Variants of a minibinder designed against ribosome-binding factor A

Target, ribosome-binding factor A from Chlamydiota: MKDKRVKRLNSLLREVISEVLQKDVKNPHIVKLTTITDVEMTADGRYAKVFITVIGTKEEEKDTLDALNQAAGFISVNAAKKVVLRYFPTLEFKLDTSLEKHMKIDKILTNIKKEKEKEKQKKSSDEPDE

Starting design, a 76-residue minibinder: SEELRLFIYRIVKGLFDAYAEKTRDPRFIRLLERYRRSLRGASIEWMRKLLRIFVRLFGDDFLDFMLEYVKEAERQ

Folding the sequences together gives this model.
Amino acid sequence: MKDKRVKRLNSLLREVISEVLQKDVKNPHIVKLTTITDVEMTADGRYAKVFITVIGTKEEEKDTLDALNQAAGFISVNAAKKVVLRYFPTLEFKLDTSLEKHMKIDKILTNIKKEKEKEKQKKSSDEPDE
Amino acid sequence: SEELRLFIYRIVKGLFDAYAEKTRDPRFIRLLERYRRSLRGASIEWMRKLLRIFVRLFGDDFLDFMLEYVKEAERQ
């Protein structure tokens, strides 16, 4: 089925582009901890959006994104060597904004913080008076 | 505070180590190794973002494990 093939192809591209970023791209403006989270290839297979995360400042995110898009041709050439595709898609790198909110993770970390502060206050309250 | 950061760090490190040991997933282990050095000194916000990345990539299996791991840690 087309949908199953597209999902497999997006996963393949994510793996191969990630390998090229880690092993073949030597650019000091790209944060080393850049991670590809998703690849969305167009239906005609000519273009792919590559979603990335950068753990860093907003300036580091911008610099990394700009450097990746400037290197898109180099990345395409090296990634194309690692797969069997008739035509390797043109890459456009974008920031993955879906990571800004995750209520369950945020709640877990907030609860841990609250429990630690309760333990601290409880110790102080239990000890001093008697 | 540094005490809170270290407390959260120990929980987060233990979580990642426990999931890696349970699943022995080489993709998880390789990604974790990329972040391990930076994790040791990381701010709470940095660790929050890391958890989001791993849930994005490893899905509900990791998220559910994390929820259970934190519940067990709270009983200690």
């Amino acid at each position: 089925m087309k949908d199953k093939r597209v999902k497999r192809l997006n996963s393949l591209l994510r793996e191969v582009i990630s390998e090229v970023l880690q092993k073949d791209v030597k650019n000091p403006h790209i944060v080393k901890l850049t991670t590809i989270t998703d690849v969305e290839m167009t239906a005609d297979g000519r273009y792919a959006k590559v979603f990335i995360t950068v753990i860093g400042t907003k300036e580091e995110e911008k610099d990394t994104l700009d450097a990746l898009n400037q290197a898109a041709g180099f990345i395409s050439v090296n990634a194309a060597k690692k797969v069997v595709l008739r035509y390797f898609p043109t890459l456009e790198f974008k920031l993955d904004t879906s990571l800004e909110k995750h209520m369950k993770i945020d709640k877990i970390l907030t609860n841990i913080k609250k429990e630690k502060e309760k333990e601290k206050q409880k110790k102080s309250s239990d000890e001093p008076d008697e | 505070s540094e005490e809170l950061r270290l407390f959260i760090y120990r929980i987060v490190k233990g979580l990642f180590d426990a999931y890696a040991e349970k699943t022995r997933d080489p993709r998880f282990i390789r990604l974790l190794e990329r972040y391990r050095r930076s994790l040791r000194g990381a701010s709470i916000e940095w660790m929050r973002k890391l958890l989001r990345i791993f849930v994005r990539l490893f899905g509900d299996d990791f998220l559910d494990f994390m929820l259970e791991y934190v519940k067990e840690a709270e009983r200690q």

The site had two parts. Target strands and loops presented Thr35, Thr37, Thr53 and Ile55 alongside the acidic Asp38 and Asp96, while a helical stretch presented Ile105, Ile108, Leu109 and Ile112 among charged residues. Binder helix 3 spanned both parts, helices 1 and 4 met the helical stretch, and helix 2 lay by the strands. Nothing was measured experimentally; all structures and effects on binding were computed.

The first variant carried L57Q in binder helix 3, where leucine had grazed target Arg14, Thr35, Ile36 and Thr37. The predicted verdict was an impaired binder, and the starting design remained the running best. The variant could not be placed reliably on the target. The leucine's light contacts offered little explanation, although a polar amide may have disturbed local hydrophobic packing.

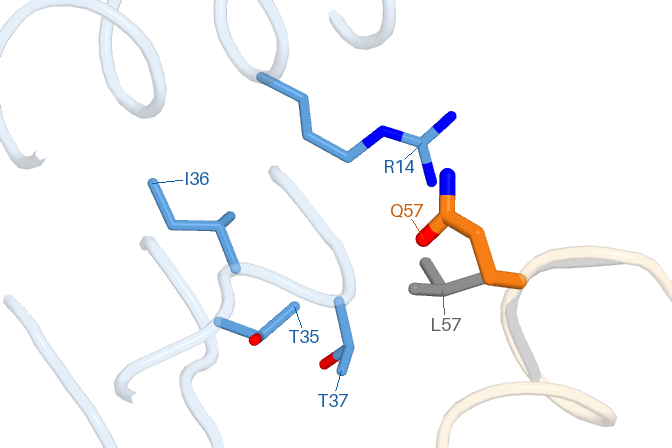
L57Q laid onto the earlier design's pose, with the old side chain in gray, the new one in orange, and target Arg14, Thr35, Ile36 and Thr37 in blue. In every panel, a dashed line is a polar contact in that particular model; only those that persist from model to model count as bonds in the text.

I8V shortened a binder helix 1 residue that had rested against target Ile112. In essence, the mutation moved predicted binding neither up nor down, and it was not kept. Valine only brushed target Leu109 and Ile112, while binder Ile44 gained contact with target Lys113. Close packing at position 8 seemed to matter little.

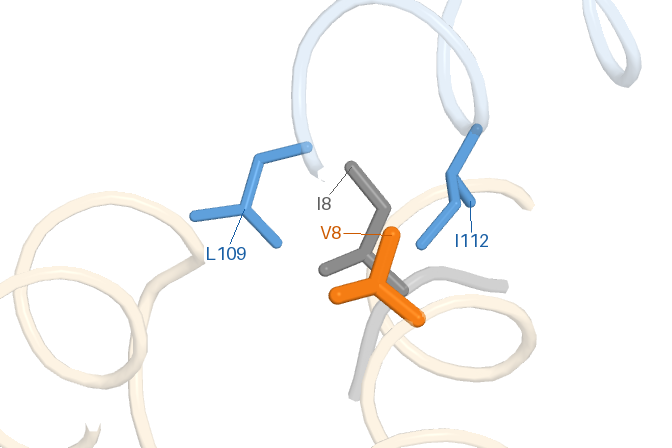
I8V with target Leu109 and Ile112.

R52F replaced a helix 3 arginine that had formed a salt bridge with target Asp106, hydrogen-bonded to the backbone of Leu99 and Glu100, and lain against Leu99, His102 and Ile105. Predicted affinity increased greatly, and this variant became the running best. Phe52 settled against target Asp96, Ser98, Lys101 and His102. Among other shifts, binder Arg48 gained a hydrogen bond to target His102, and binder Tyr35 lost its bond to the backbone of target Leu33. The flat, rigid ring probably filled the space between the target's loop and helix well enough to outweigh the lost polar bonds.

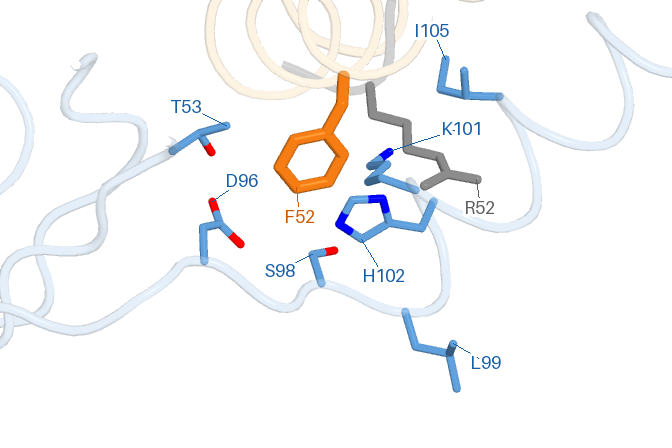
R52F with target Asp96, Ser98, Leu99, Lys101, His102 and Ile105.

L51F enlarged the neighboring binder residue, which had touched target Ile105. With this mutation, the binder was predicted to hold the target less firmly, so leucine stayed. Phe51 reached both Ile105 and Leu109 of the target, but binder Leu50 lost contact with target Ile55, and binder Arg56 with target Ser98. The added bulk may have nudged helix 3 away from the target's loops.

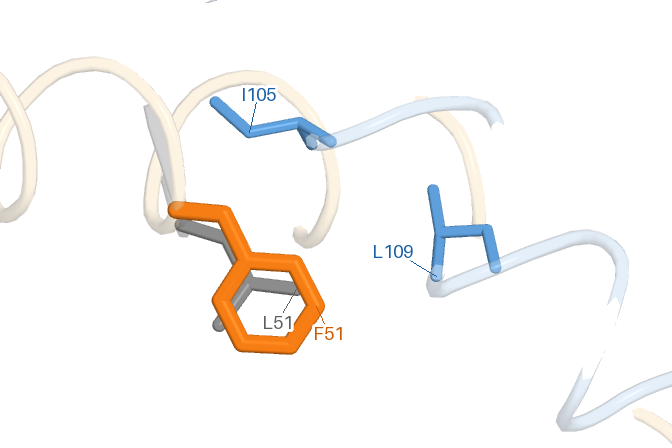
L51F with target Ile105 and Leu109.

The next variant combined I53W and R56H in helix 3. Binder Ile53 had lain against target Thr35, Thr53 and Ile55. Binder Arg56 had formed salt bridges with target Asp38 and Asp96 and also touched Thr37, Ser98 and Lys101. The pair worsened modelled binding sharply and was dropped. No dependable bound structure emerged. Tryptophan may have crowded the strands, and the shorter, mostly neutral histidine was unlikely to preserve the salt bridges, but the effects could not be separated.

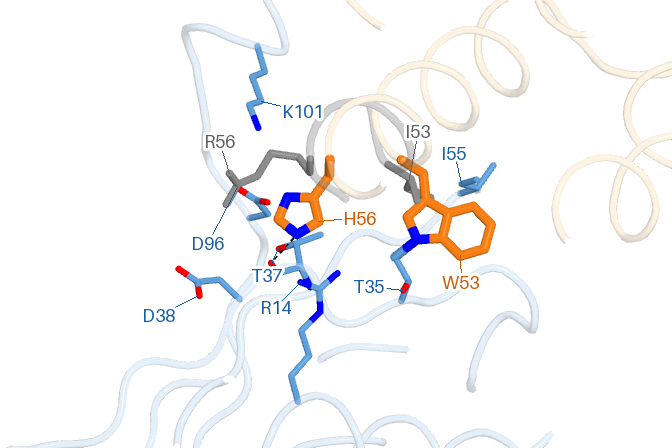
I53W and R56H with target Thr35, Thr37, Asp38, Ile55, Asp96 and Lys101.

F52N put a small amide in place of the binder ring that had contacted target Asp96, Ser98, Lys101 and His102. The binder carrying it fell far short of the running best in predicted binding, and phenylalanine was retained. Asn52 hydrogen-bonded to the backbone of target His102 but lacked the ring's packing, and a new salt bridge from binder Arg27 to target Glu15 did not make up the difference. As with arginine, polar bonding at position 52 appeared to be worth less than a broad nonpolar surface.

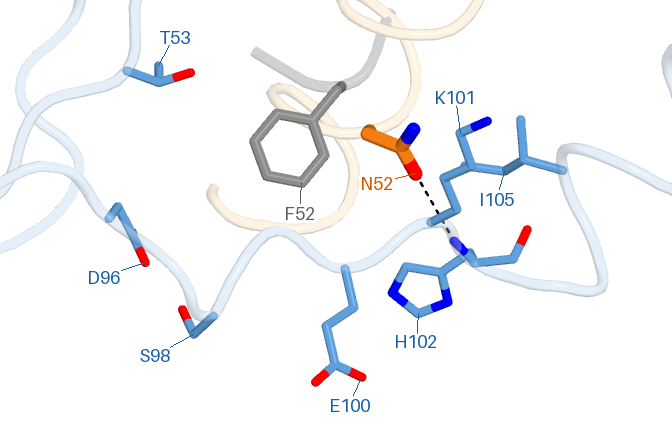
F52N with target Asp96, Ser98, Glu100, Lys101, His102 and Ile105.

V55A trimmed a binder helix 3 residue that had sat against target Lys101 and Ile105. The computed verdict was an equivalent binder, and the running best was unchanged. Alanine made only glancing contact with the same residues, which suggested that the valine's extra methyl groups contributed little.

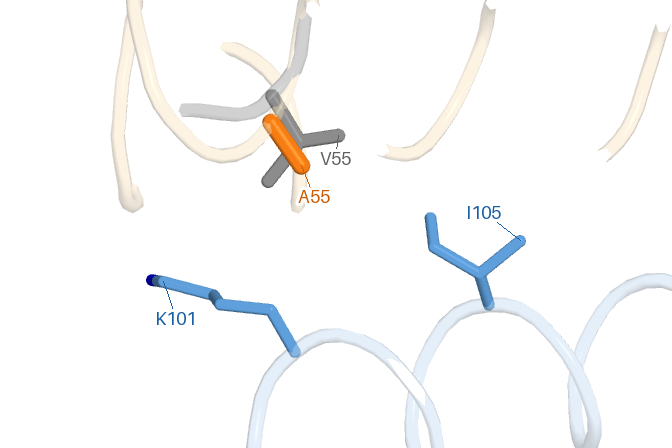
V55A with target Lys101 and Ile105.

R56D reversed the charge of the binder arginine that had paired with target Asp38 and Asp96. The mutation pushed predicted binding steeply downward and was discarded. The variant's position on the target was too uncertain to assign contacts. A short carboxylate would have forfeited the salt bridges and probably been repelled by the target's aspartates.

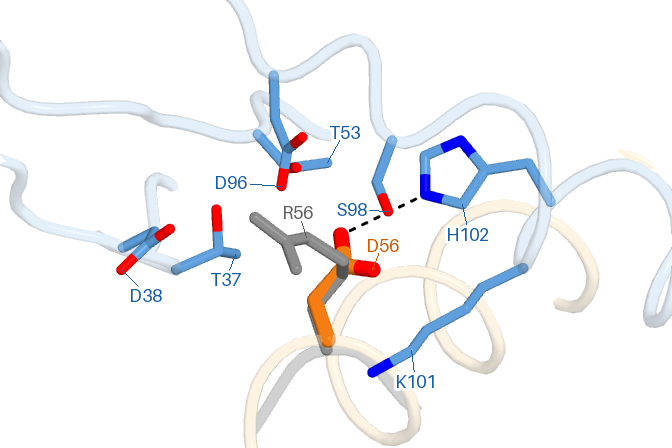
R56D with target Thr37, Asp38, Asp96, Ser98 and Lys101.

R56Y and E74R were made together. The first replaced the same salt-bridging arginine, and the second replaced a binder helix 4 glutamate that had touched the like-charged target Glu115. Expected affinity decreased greatly relative to the running best, and neither mutation was kept. Again, no reliable complex was obtained. Although the part played by Arg74 was unknown, every variant lacking Arg56 had fared similarly, pointing to the loss of that arginine as the likely cause.

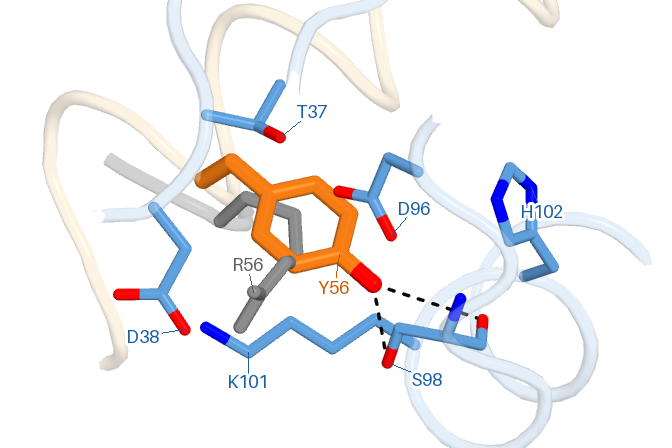
R56Y with target Thr37, Asp38, Asp96, Ser98, Lys101 and His102.

L67E introduced a charge in binder helix 4, where leucine had rested on target Ile108. With L67E, the modelled binder held the target more firmly, and it became the running best. Glu67 still lay against Ile108, while binder Tyr35 lost contact with target Ile55, so the contacts did not explain the gain. Possibly glutamate's methylene groups preserved the packing while its carboxylate suited the solvent beside a lysine-rich target helix.

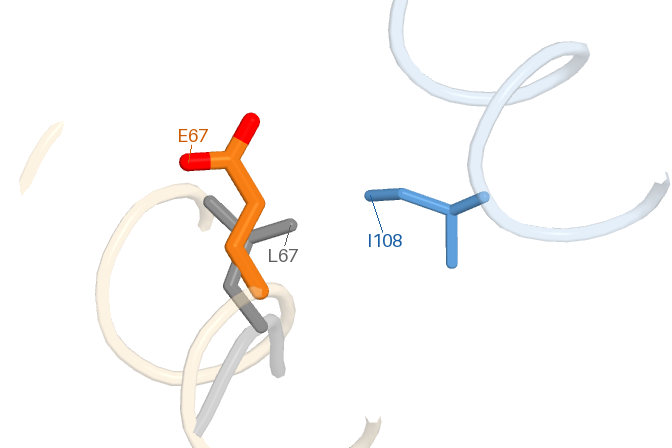
L67E with target Ile108.

Next came E74N, which removed the binder's negative charge beside target Glu115. It tended to leave predicted binding alone and was not carried forward. Asn74 kept the contact with Glu115 without the pairing of like charges, implying that this repulsion had cost little.

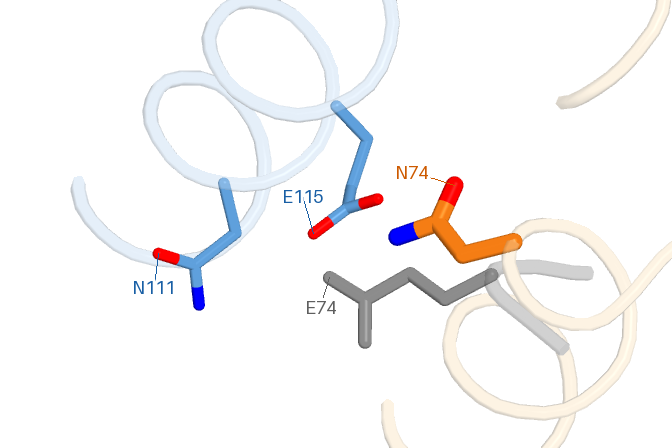
E74N with target Asn111 and Glu115.

I53T placed a smaller, polar side chain in binder helix 3, where isoleucine had touched target Thr35, Thr37, Thr53 and Ile55. This variant roughly matched the running best in computed binding, and isoleucine stayed. The new threonine kept contact with target Thr35 and Thr53 and hydrogen-bonded to the latter. Among other changes, binder Tyr35 regained target Ile55, and binder Lys49 lost its hydrogen bond to the backbone of target Val54. On this threonine-rich surface, the new polar bond may have offset the reduced packing.

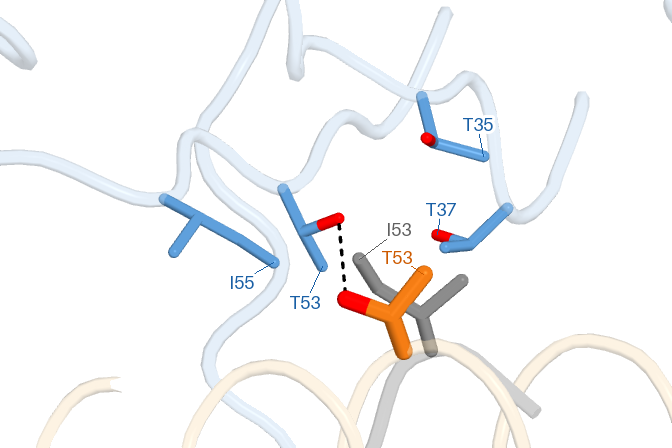
Binder mutation I53T with target Thr35, Thr37, Thr53 and Ile55.

I44K altered a binder helix 3 residue that had only skimmed target Lys113. The predicted verdict was a weaker binder, and the mutation was set aside. Lys44 lay against target Leu109 and binder Tyr35 regained target Ile55, but binder Ile8 and Ile53 lost contact with target Lys113 and Thr37, respectively. A positive charge near Lys113 may have displaced that side chain and unsettled the nearby packing.

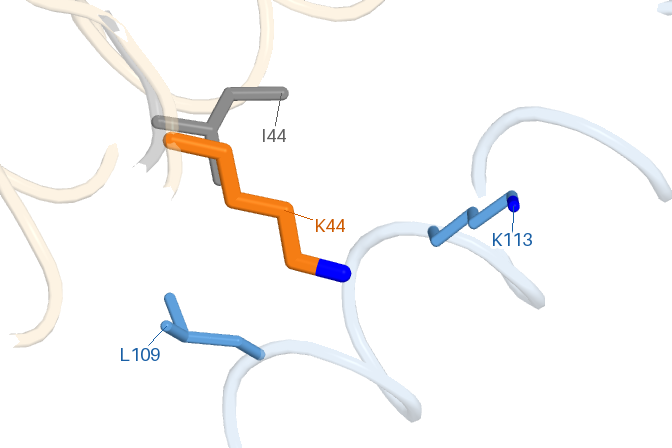
I44K with target Leu109 and Lys113.

Another variant paired L31E in helix 2 with E74L in helix 4. Binder Leu31 had made no consistent contact with the target, and binder Glu74 had sat against target Glu115. Together the mutations pushed predicted binding upward, and both entered the running best. Glu31 grazed target Thr35, while Leu74 kept contact with Glu115 and also reached target Ile112. Binder Ile53 and Leu63 lost contact with target Thr37 and Lys104, respectively. Since merely removing the charge at position 74 had made little difference, hydrophobic contact with Ile112 was a plausible contributor, but neither mutation was tested alone.

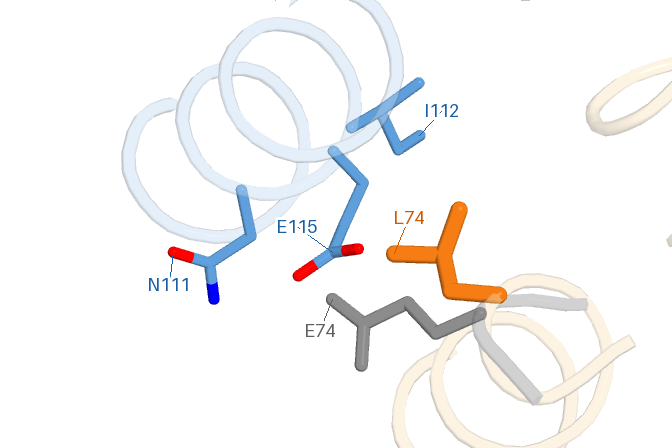
E74L with target Asn111, Ile112 and Glu115.

E67D and L74H both changed binder helix 4, where Glu67 had touched target Ile108 and Leu74 had touched target Ile112 and Glu115. Modelled affinity decreased relative to the running best, which was retained. Asp67 scarcely reached Ile108, and His74 kept Glu115 but lost Ile112, although binder Leu63 regained target Lys104. Poorer coverage of the target's isoleucines was a likely cause, and either mutation could have been responsible.

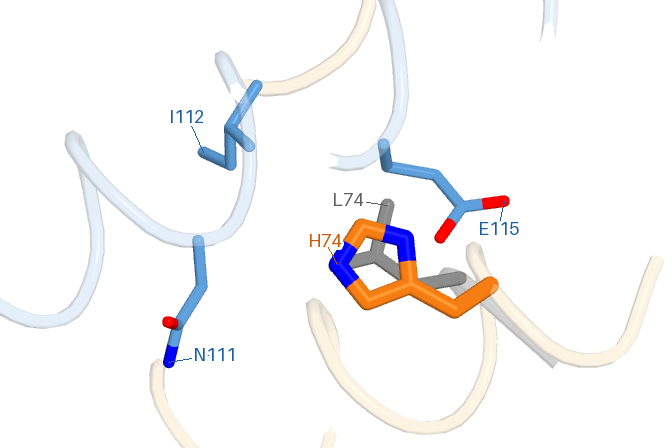
L74H with target Asn111, Ile112 and Glu115.

M66F replaced a binder helix 4 methionine that had lain against target Ile108. With M66F, the binder was expected to hold the target about as firmly as before, and methionine was kept. Phe66 touched target Ile105 as well as Ile108. The position apparently had room for a ring but gained nothing clear from the wider contact.

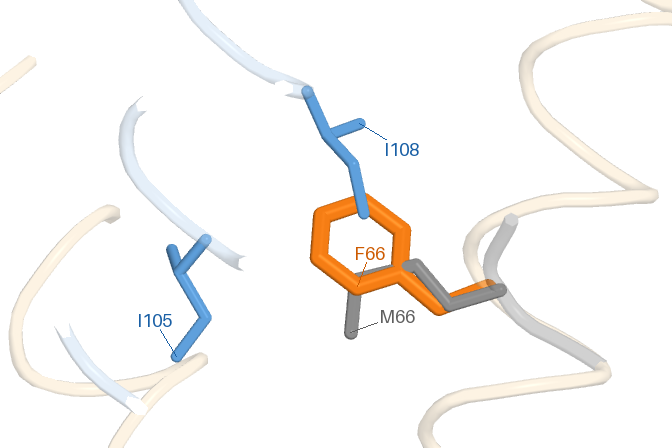
M66F with target Ile105 and Ile108.

The best design overall carried L31E, R52F, L67E and E74L. It was predicted to bind far better than the starting design, and its interface was modelled with confidence.

Final design: SEELRLFIYRIVKGLFDAYAEKTRDPRFIRELERYRRSLRGASIEWMRKLLFIFVRLFGDDFLDFMEEYVKEALRQ

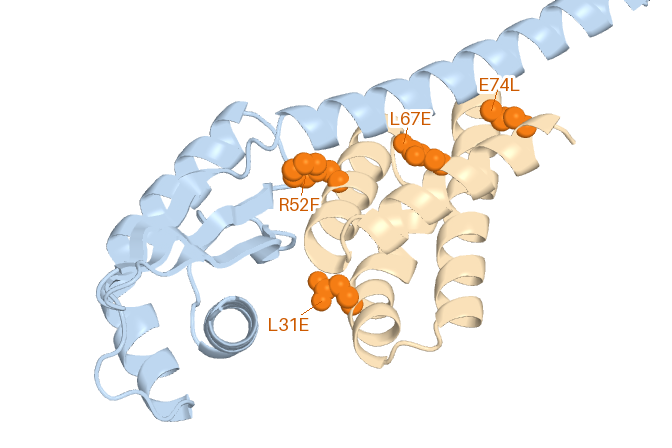
The whole final complex, with the target in pale blue, the binder in pale orange, and side chains that differ from the start as orange spheres.

Against this target, the predictions favored a binder anchored by positions 52 and 56 of helix 3. Position 52 did best with an aromatic ring, which in the final design lay among target Thr53, Asp96, Ser98, Lys101, His102 and Ile105. Position 56 called for arginine, whose length and positive charge suited target Asp38 and Asp96. Around these anchors, the predictions preferred aliphatic side chains, with isoleucine at binder position 44 and leucine at 51 and 57. Along the target helix, they favored glutamate at binder position 67 beside Ile108 and leucine at 74 beside Ile112, the latter tested only in the company of binder Glu31. Smaller residues at binder positions 8, 53 and 55, and a ring at 66, were tolerated without benefit. The predictions argued against replacing binder Arg56, placing polar residues at 52 or 57, adding bulk at 51, introducing lysine at 44, or combining aspartate at 67 with histidine at 74.